A nanobody against a cytochrome b5 heme-binding domain

A tryptophan stands out in the site considered here, on a helix that also carries a phenylalanine, a lysine and an arginine. The target was a cytochrome b5 heme-binding domain-containing protein from Eutetramitia, possibly just one domain of it, and the binder was a 124-residue nanobody. Nothing was measured: every structure and outcome below came from computational prediction.

Target sequence: MEQQQATDLSNQPIPDVYFTMEDLAQHKGENDLPIWIGCNGLIFQVSEEKREMYAPGAGYSVFAGTDATRALAKSSLNAEDLQPYGSLEGLTEKELKTLKQWEDFYKKRYVIVGKIKL

Starting nanobody: QVQLVESGGGLVQAGGSLKVSCAASGRKFLFLSVAWFRQAPGKEREFVSGINPLGETEYADSVKGRFTISRDNTKNTVSLQMDSLKPEDTAVYYCAADKSISDDLRSPRSYSYWGQGTQVTVSS

Predicted starting complex, target first:
Amino acid sequence: MEQQQATDLSNQPIPDVYFTMEDLAQHKGENDLPIWIGCNGLIFQVSEEKREMYAPGAGYSVFAGTDATRALAKSSLNAEDLQPYGSLEGLTEKELKTLKQWEDFYKKRYVIVGKIKL
Amino acid sequence: QVQLVESGGGLVQAGGSLKVSCAASGRKFLFLSVAWFRQAPGKEREFVSGINPLGETEYADSVKGRFTISRDNTKNTVSLQMDSLKPEDTAVYYCAADKSISDDLRSPRSYSYWGQGTQVTVSS
Repeated sequence: MEQQQATDLSNQPIPDVYFTMEDLAQHKGENDLPIWIGCNGLIFQVSEEKREMYAPGAGYSVFAGTDATRALAKSSLNAEDLQPYGSLEGLTEKELKTLKQWEDFYKKRYVIVGKIKL
Repeated sequence: QVQLVESGGGLVQAGGSLKVSCAASGRKFLFLSVAWFRQAPGKEREFVSGINPLGETEYADSVKGRFTISRDNTKNTVSLQMDSLKPEDTAVYYCAADKSISDDLRSPRSYSYWGQGTQVTVSS
């Protein structure tokens, strides 16, 4: 068990609040709204420091305001790999391990705002 | 698969500067953690610096304040700017990468892909 600096959010609570894909789509960062990313059933709010990485034209822009579970598992920036949203069907053991690593990576850095209602 | 090619090594006088670069081939650069390791003759390979997909960095104590790692996501490169070079920085510098994100940038066991290395020689 590792004790981390003040920015380590690994022990944060997971709110028992559900949001739809339509709710996620409202969080692409328009009008100074937060950027949300769905990953493995959870919704993460991108930190202010990292917003520009998800902005239109930026490397991770395809993940903004959507469920990125499958794309993260597959290490893919192709929008077609986002679907079917939230499904783990057909993912290999290696892809499931990759997905878990991204979930843990986000849990340490981004606030969890709720869960995805699919 | 990821292929890594280092460049920019060479001979430099102590106190000088040098930039080594690691070019990654493949479509998945934005998902890579990348690190530099170095190995001097007769010594074990040691961690120098690493950078994760979100641009967070780590440095070995021996290079902190002198070396700067950066990534260019448009060119698919990771660079190590080495300033205030000392003779003890002489080594073959290897870049290493992995798609598996972890917080352990320092361990060579974290990396599945390795470049062939580039020689850096710092003369007195």

Residues are numbered sequentially along each chain, without an antibody numbering scheme. The tryptophan, W102, was touched by all three binder loops, through F31 in CDR1, P53 in CDR2 and I101 in CDR3. CDR1 also reached the target's loops around Y60 and S75, while CDR2 and CDR3 met its F105 and R109. Each mutant was made from the best design so far and compared with it.

The first mutant combined L30G and F31V in CDR1, and it ranked far lower. Glycine kept the backbone hydrogen bond to the target's Y60 but lost leucine's packing on G59 and L77. Valine still reached the target's S75 and L77, but not F63, S76 or W102, and the binder's K28 lost its contacts too. Less buried nonpolar surface was the likely cost, though the two substitutions could not be separated.

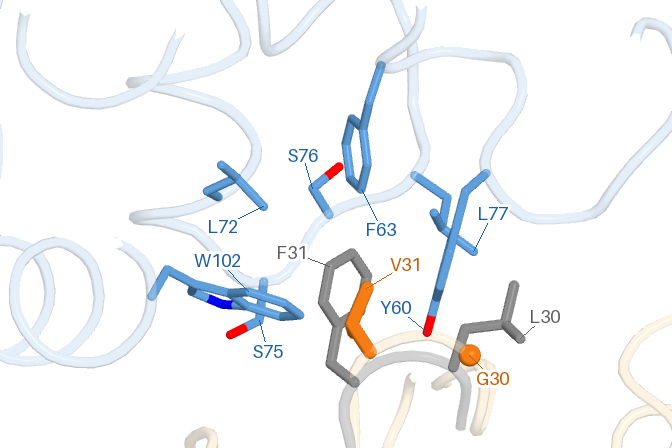
L30G and F31V near the target's Y60, F63, L77 and W102, with old side chains in gray, new ones in orange and target residues in blue. Each close-up shows one of several predicted models, with close polar atoms joined by dashes; a bond that most other predictions lack is treated as absent in the text.

N52T, in CDR2, improved predicted binding. Threonine packed on the target's F105 as asparagine had. Elsewhere, the binder's L30 gained packing on the target's Y60, and its D103 lost a salt bridge to R109. A less polar, branched side chain may have suited the phenyl ring, but the contacts offered no clear explanation. T52 was carried forward.

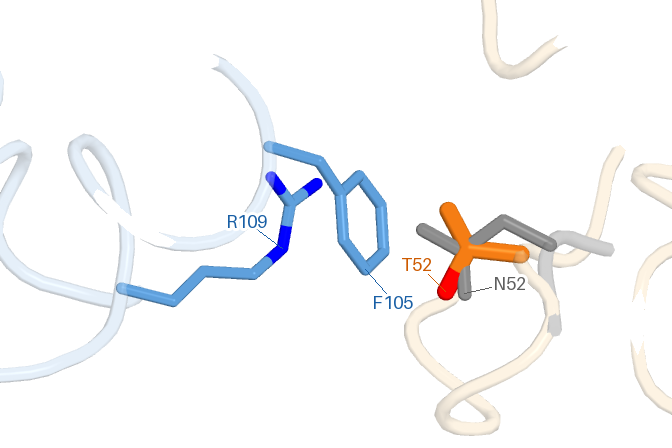
N52T beside the target's F105 and R109.

With F31T, predicted affinity was much lower. Threonine touched the target's S75, L77 and W102 but lost F63 and S76, and new contacts elsewhere did not compensate. This substitution came alone, so it showed that position 31 mattered in its own right, probably because a large ring could span a hydrophobic patch that a small polar group could not.

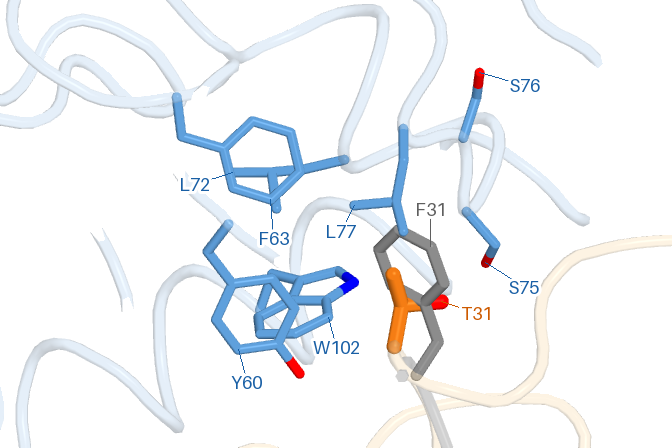
F31T among the target's F63, S75, S76, L77 and W102.

P53W and L54V together in CDR2 ranked far lower. Proline had rested on the target's W102 and F105, while leucine had packed on its K50, M53, Y60 and F105 and made a backbone hydrogen bond to K50. The mutant could not be placed with confidence, so its contacts were unknown. Crowding by tryptophan and the shorter reach of valine were both plausible causes.

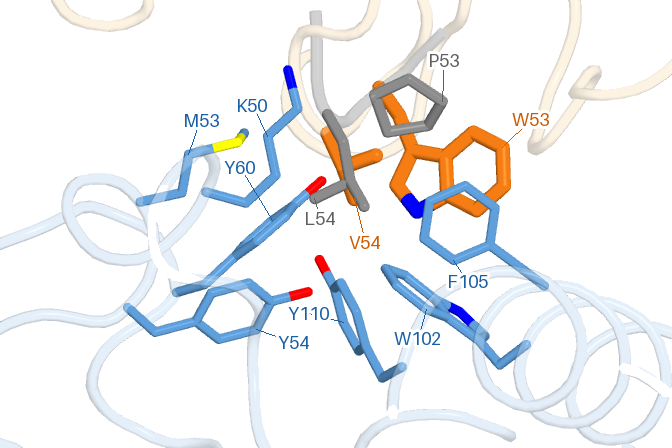
P53W and L54V with the target's K50, M53, Y60, W102 and F105.

E56V, also in CDR2, sharply reduced predicted binding. Glutamate had lain against the target's R109 and formed a salt bridge with it, whereas the short, uncharged valine only grazed R109 and F105. The arginine appeared to need an acidic partner here.

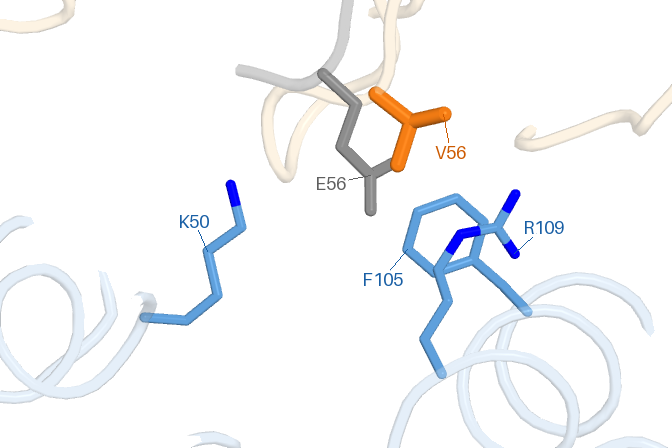
E56V near the target's K50, F105 and R109.

The next mutant carried K28L in CDR1 and E56T, and its predicted affinity was far lower. Lysine had hydrogen-bonded to the backbone of the target's K74 and packed on S75, which leucine hardly reached. Threonine made a hydrogen bond to the target's R109 but could not supply a salt bridge. The resemblance to E56V pointed to the missing charge, although this pair alone could not establish that.

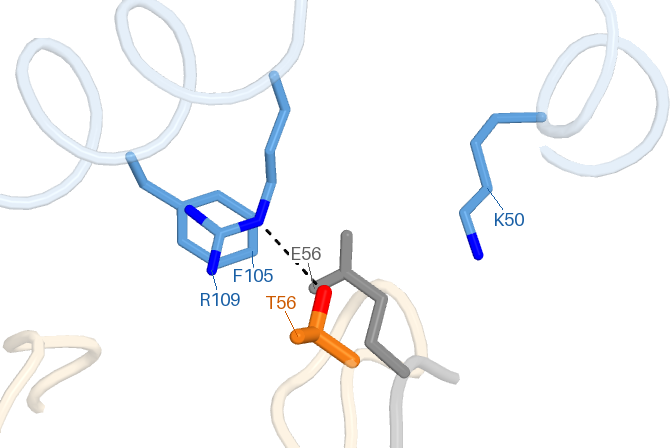
E56T near the target's K50, F105 and R109.

E56W ranked much lower. Tryptophan spread across the target's A6, K50, F105 and R109, and the binder's D103 regained its salt bridge to R109. Broader contact evidently did not replace the ion pair made from position 56. Small nonpolar, small polar and large aromatic residues had now all fallen short of glutamate.

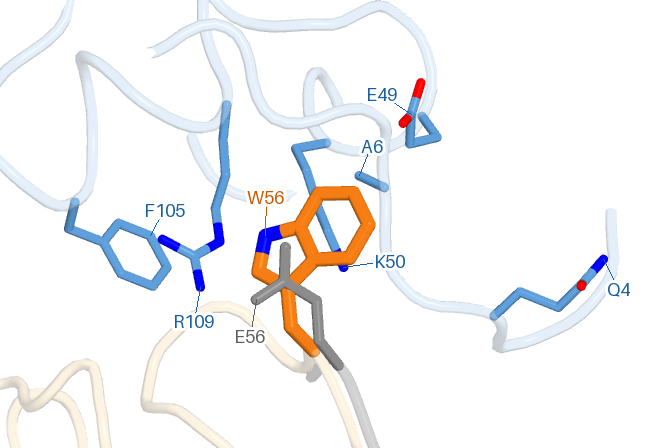
E56W with the target's A6, K50, F105 and R109.

When P53F was paired with L54S, predicted binding was greatly reduced. No reliable arrangement of the complex emerged. Phenylalanine put a bulky ring where proline had met the target's W102 and F105, and serine removed most of the nonpolar side chain that had reached its M53 and Y60. Either could have disturbed the fit of CDR2.

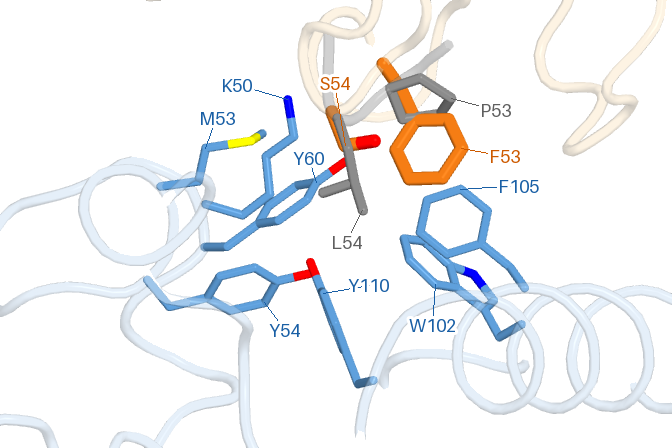
P53F and L54S with the target's M53, Y60, W102 and F105.

R27Q with F31T, both in CDR1, gave a lower predicted affinity. Arginine had only brushed the target's N78 in the best design so far, and glutamine formed a hydrogen bond to the backbone of S75. Threonine kept the target's S75 and L77 but lost F63, S76 and W102. The drop was smaller than with F31T alone, so the glutamine may have recovered part of the loss.

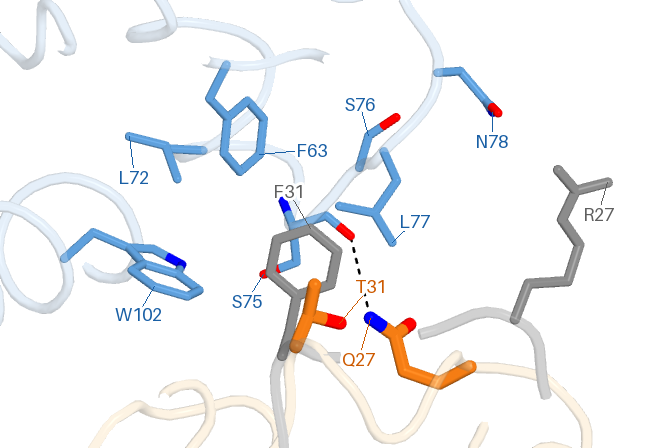
R27Q and F31T near the target's F63, S75, N78 and W102.

L30I combined with L54D ranked far lower. Isoleucine retained the target's G59 and Y60 but no longer reached L77. Aspartate kept its contacts with the target's K50 and F105 while losing M53 and Y60. Burying a carboxylate among nonpolar groups is costly, which made L54D the more likely cause.

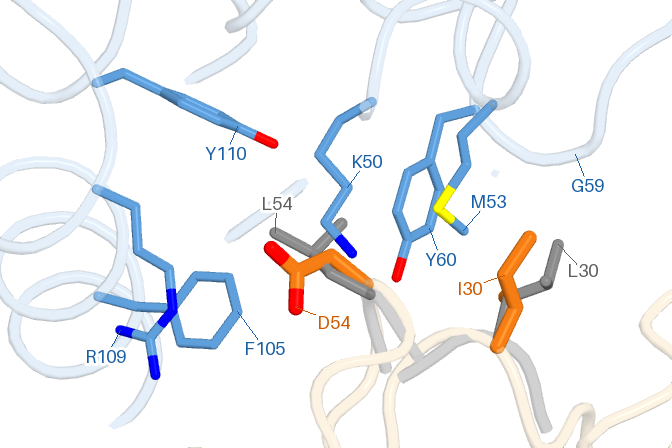
L30I and L54D with the target's K50, M53, G59, Y60 and F105.

Predicted binding for T57N in CDR2 plus I101K in CDR3 was reduced. Position 57 stayed at the fringe, lightly touching the target's Q3 before and Q3 and Q4 afterward. Lysine kept isoleucine's packing on the target's W102 and F105 and added Q101, so lost contacts did not explain the result. A positive charge may have been unwelcome on a helix that already bore K108 and R109.

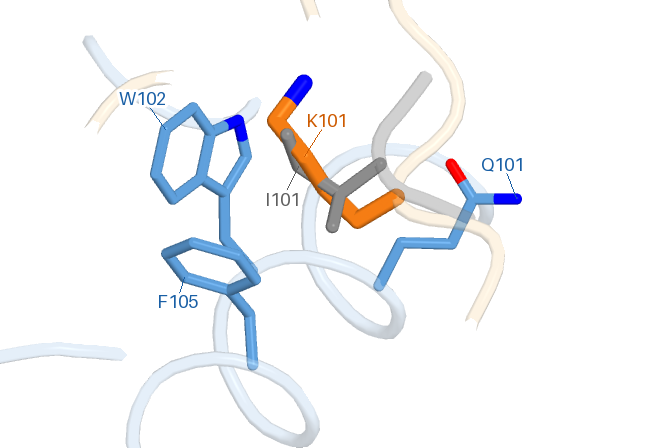
I101K against the target's Q101, W102 and F105.

L54K on its own left predicted affinity much lower, and the model found no trustworthy binding position. Leucine had sat among the target's M53, Y60 and F105, with K50 alongside. Lysine would bring a charge into that largely nonpolar pocket, close to another positive group. Changing position 54 alone was enough to unsettle the predicted complex.

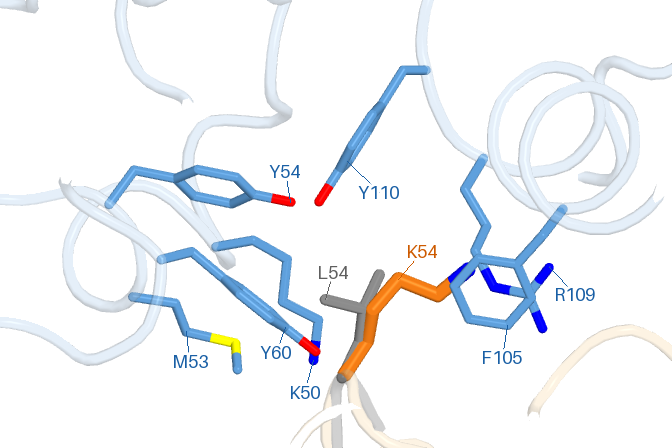
L54K, laid onto the earlier design's pose, with the target's K50, M53, Y60 and F105.

The mutant with L30M and P53M ranked lower. Methionine at 30 reproduced leucine's contacts, while methionine at 53 kept the target's F105 but lost W102. The binder's T52 also came away from F105, and its K28 from K74 and S75. Proline's rigid ring may have both covered the tryptophan and shaped the loop, though P53M was not tested alone.

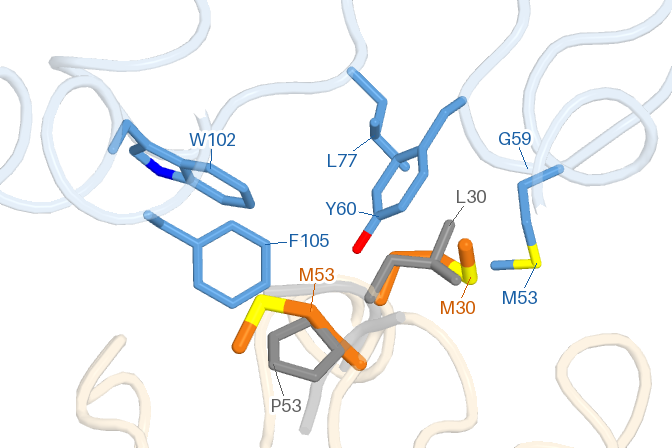
L30M and P53M with the target's G59, Y60, L77, W102 and F105.

K28L by itself left predicted binding essentially unchanged and was not kept. The hydrogen bond to the backbone of the target's K74 disappeared, and only slight contact with S75 remained. Those contacts thus seemed dispensable, which pointed to E56T as the source of the large drop in the earlier pair.

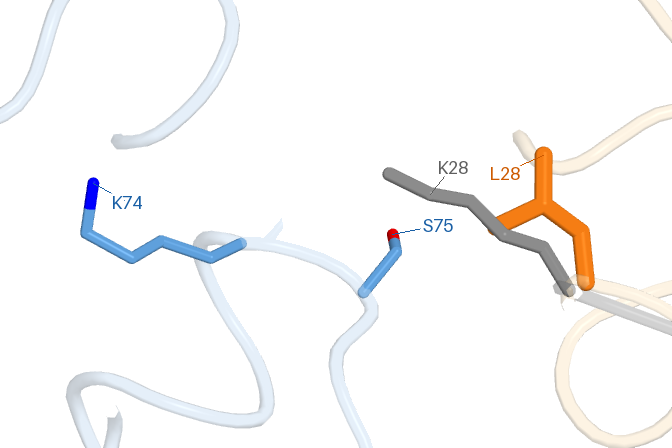
K28L beside the target's K74 and S75.

D98S and I101P, both in CDR3, gave a higher predicted affinity. Position 98 made no persistent contact with the target before or after. Proline held on to the target's W102 and F105 and added Q101, while the binder's S100 gained packing on the target's T98 and D103 regained its salt bridge to R109. Lysine at 101 had touched the same residues, so any benefit from proline more likely came from an uncharged ring that stiffened the loop. D98S could also have altered the loop's shape, and both were carried forward.

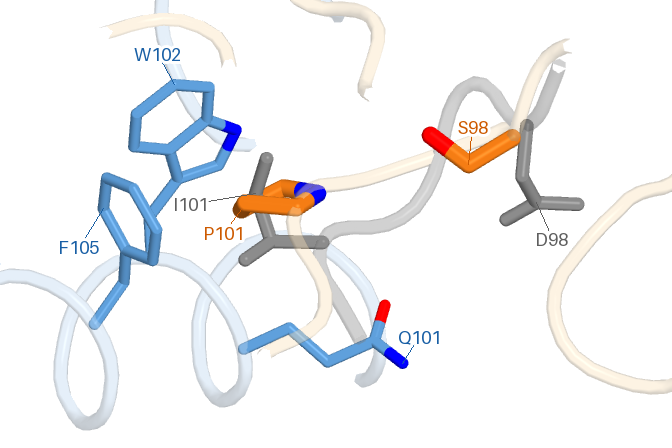
D98S and I101P with the target's Q101, W102 and F105.

With L54P, predicted binding was strongly reduced. Proline kept the target's K50 and F105 but lost M53 and Y60, just as aspartate had. The binder's P53 also left F105, and its T57 and Y59 lost their contacts with the target's Q3 and E2. Being nonpolar was apparently not enough, and the pocket seemed to require leucine's reach and shape as well.

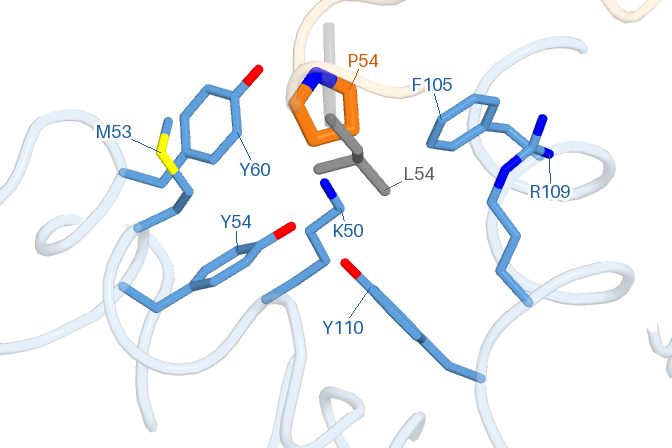
L54P with the target's K50, M53, Y60 and F105.

The triple mutant F31Q, E56Q and T57Y ranked far lower, and its placement was too uncertain for contacts to be read. It removed the ring that met the target's F63 and W102 and the charge that paired with R109. It also replaced a threonine that by then hydrogen-bonded to the backbone of the target's Q3. Earlier mutants made the first two losses likely causes, leaving the effect of T57Y unknown.

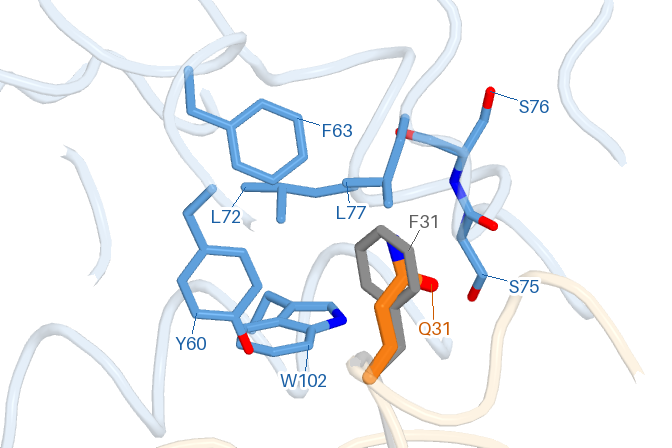
F31Q, laid onto the earlier design's pose, with the target's F63, S75, L77 and W102.

L30I, T52V and the CDR3 substitution S112D together improved predicted binding. Isoleucine again kept the target's G59 and Y60 and gave up L77, valine stayed on F105, and position 112 remained without lasting target contact. The binder's P53 gained a backbone hydrogen bond to the target's Y60, L54 reached Y110, and E56 packed on K50, while K28 and S100 each lost some packing. Exchanging threonine's hydroxyl for a methyl may have suited F105, but no substitution could be credited alone. All three were kept, and the presence of L30I here strengthened the case against L54D in the earlier pair.

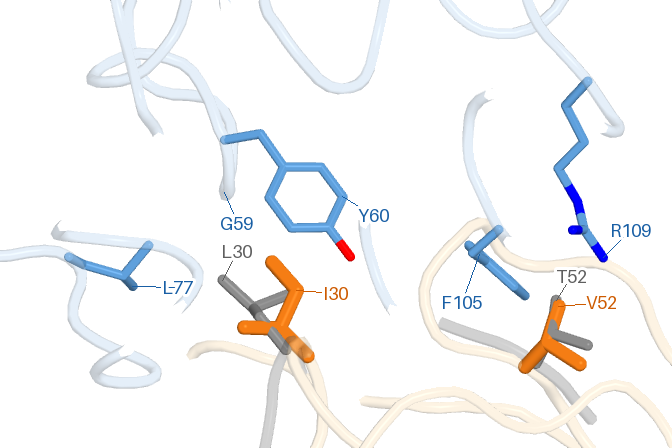
L30I and T52V with the target's G59, Y60, L77 and F105.

That mutant was the best design overall. It differed from the start by L30I, N52V, D98S, I101P and S112D, ranked far higher, and had a confidently predicted interface.

Final nanobody: QVQLVESGGGLVQAGGSLKVSCAASGRKFIFLSVAWFRQAPGKEREFVSGIVPLGETEYADSVKGRFTISRDNTKNTVSLQMDSLKPEDTAVYYCAASKSPSDDLRSPRSYDYWGQGTQVTVSS

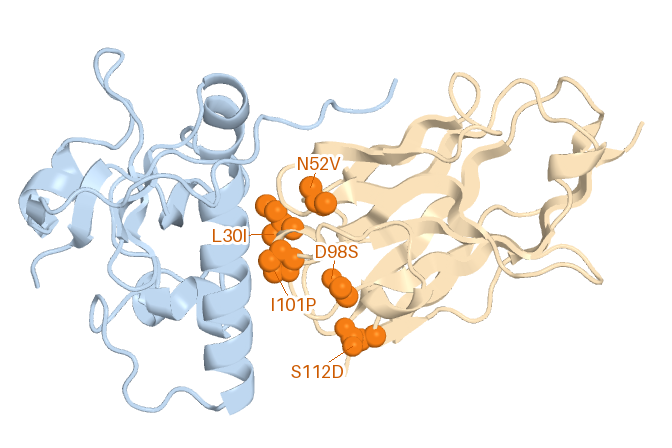
The whole final complex, with the target in pale blue, the binder in pale orange and side chains that differ from the start as orange spheres.

The predictions favored a binder that covered the target's aromatic residues with well-fitted nonpolar side chains and met the nearby basic residues with acids. The clearest preferences were for the binder's F31, spanning the target's F63, L77 and W102; L54, filling the pocket of M53, Y60, F105 and Y110; and E56, which in the final design formed salt bridges with both K50 and R109. Smaller or polar residues at 31, charged or shorter ones at 54, and neutral ones at 56 were all disfavored.

Around that core, the favored designs had compact side chains on the target's W102 and F105: threonine or valine at binder position 52, and proline at 53 and 101. Leucine or isoleucine at 30 lay against the target's G59 and Y60, and the binder's D103, never varied, paired with K108 and R109. Bulky residues at 53 and lysine at 101 looked best avoided, though they were tested only in combinations. The binder's K28 could become leucine with little effect. Extra contacts did not reliably help, and the predictions favored matching the shape and charge of each patch.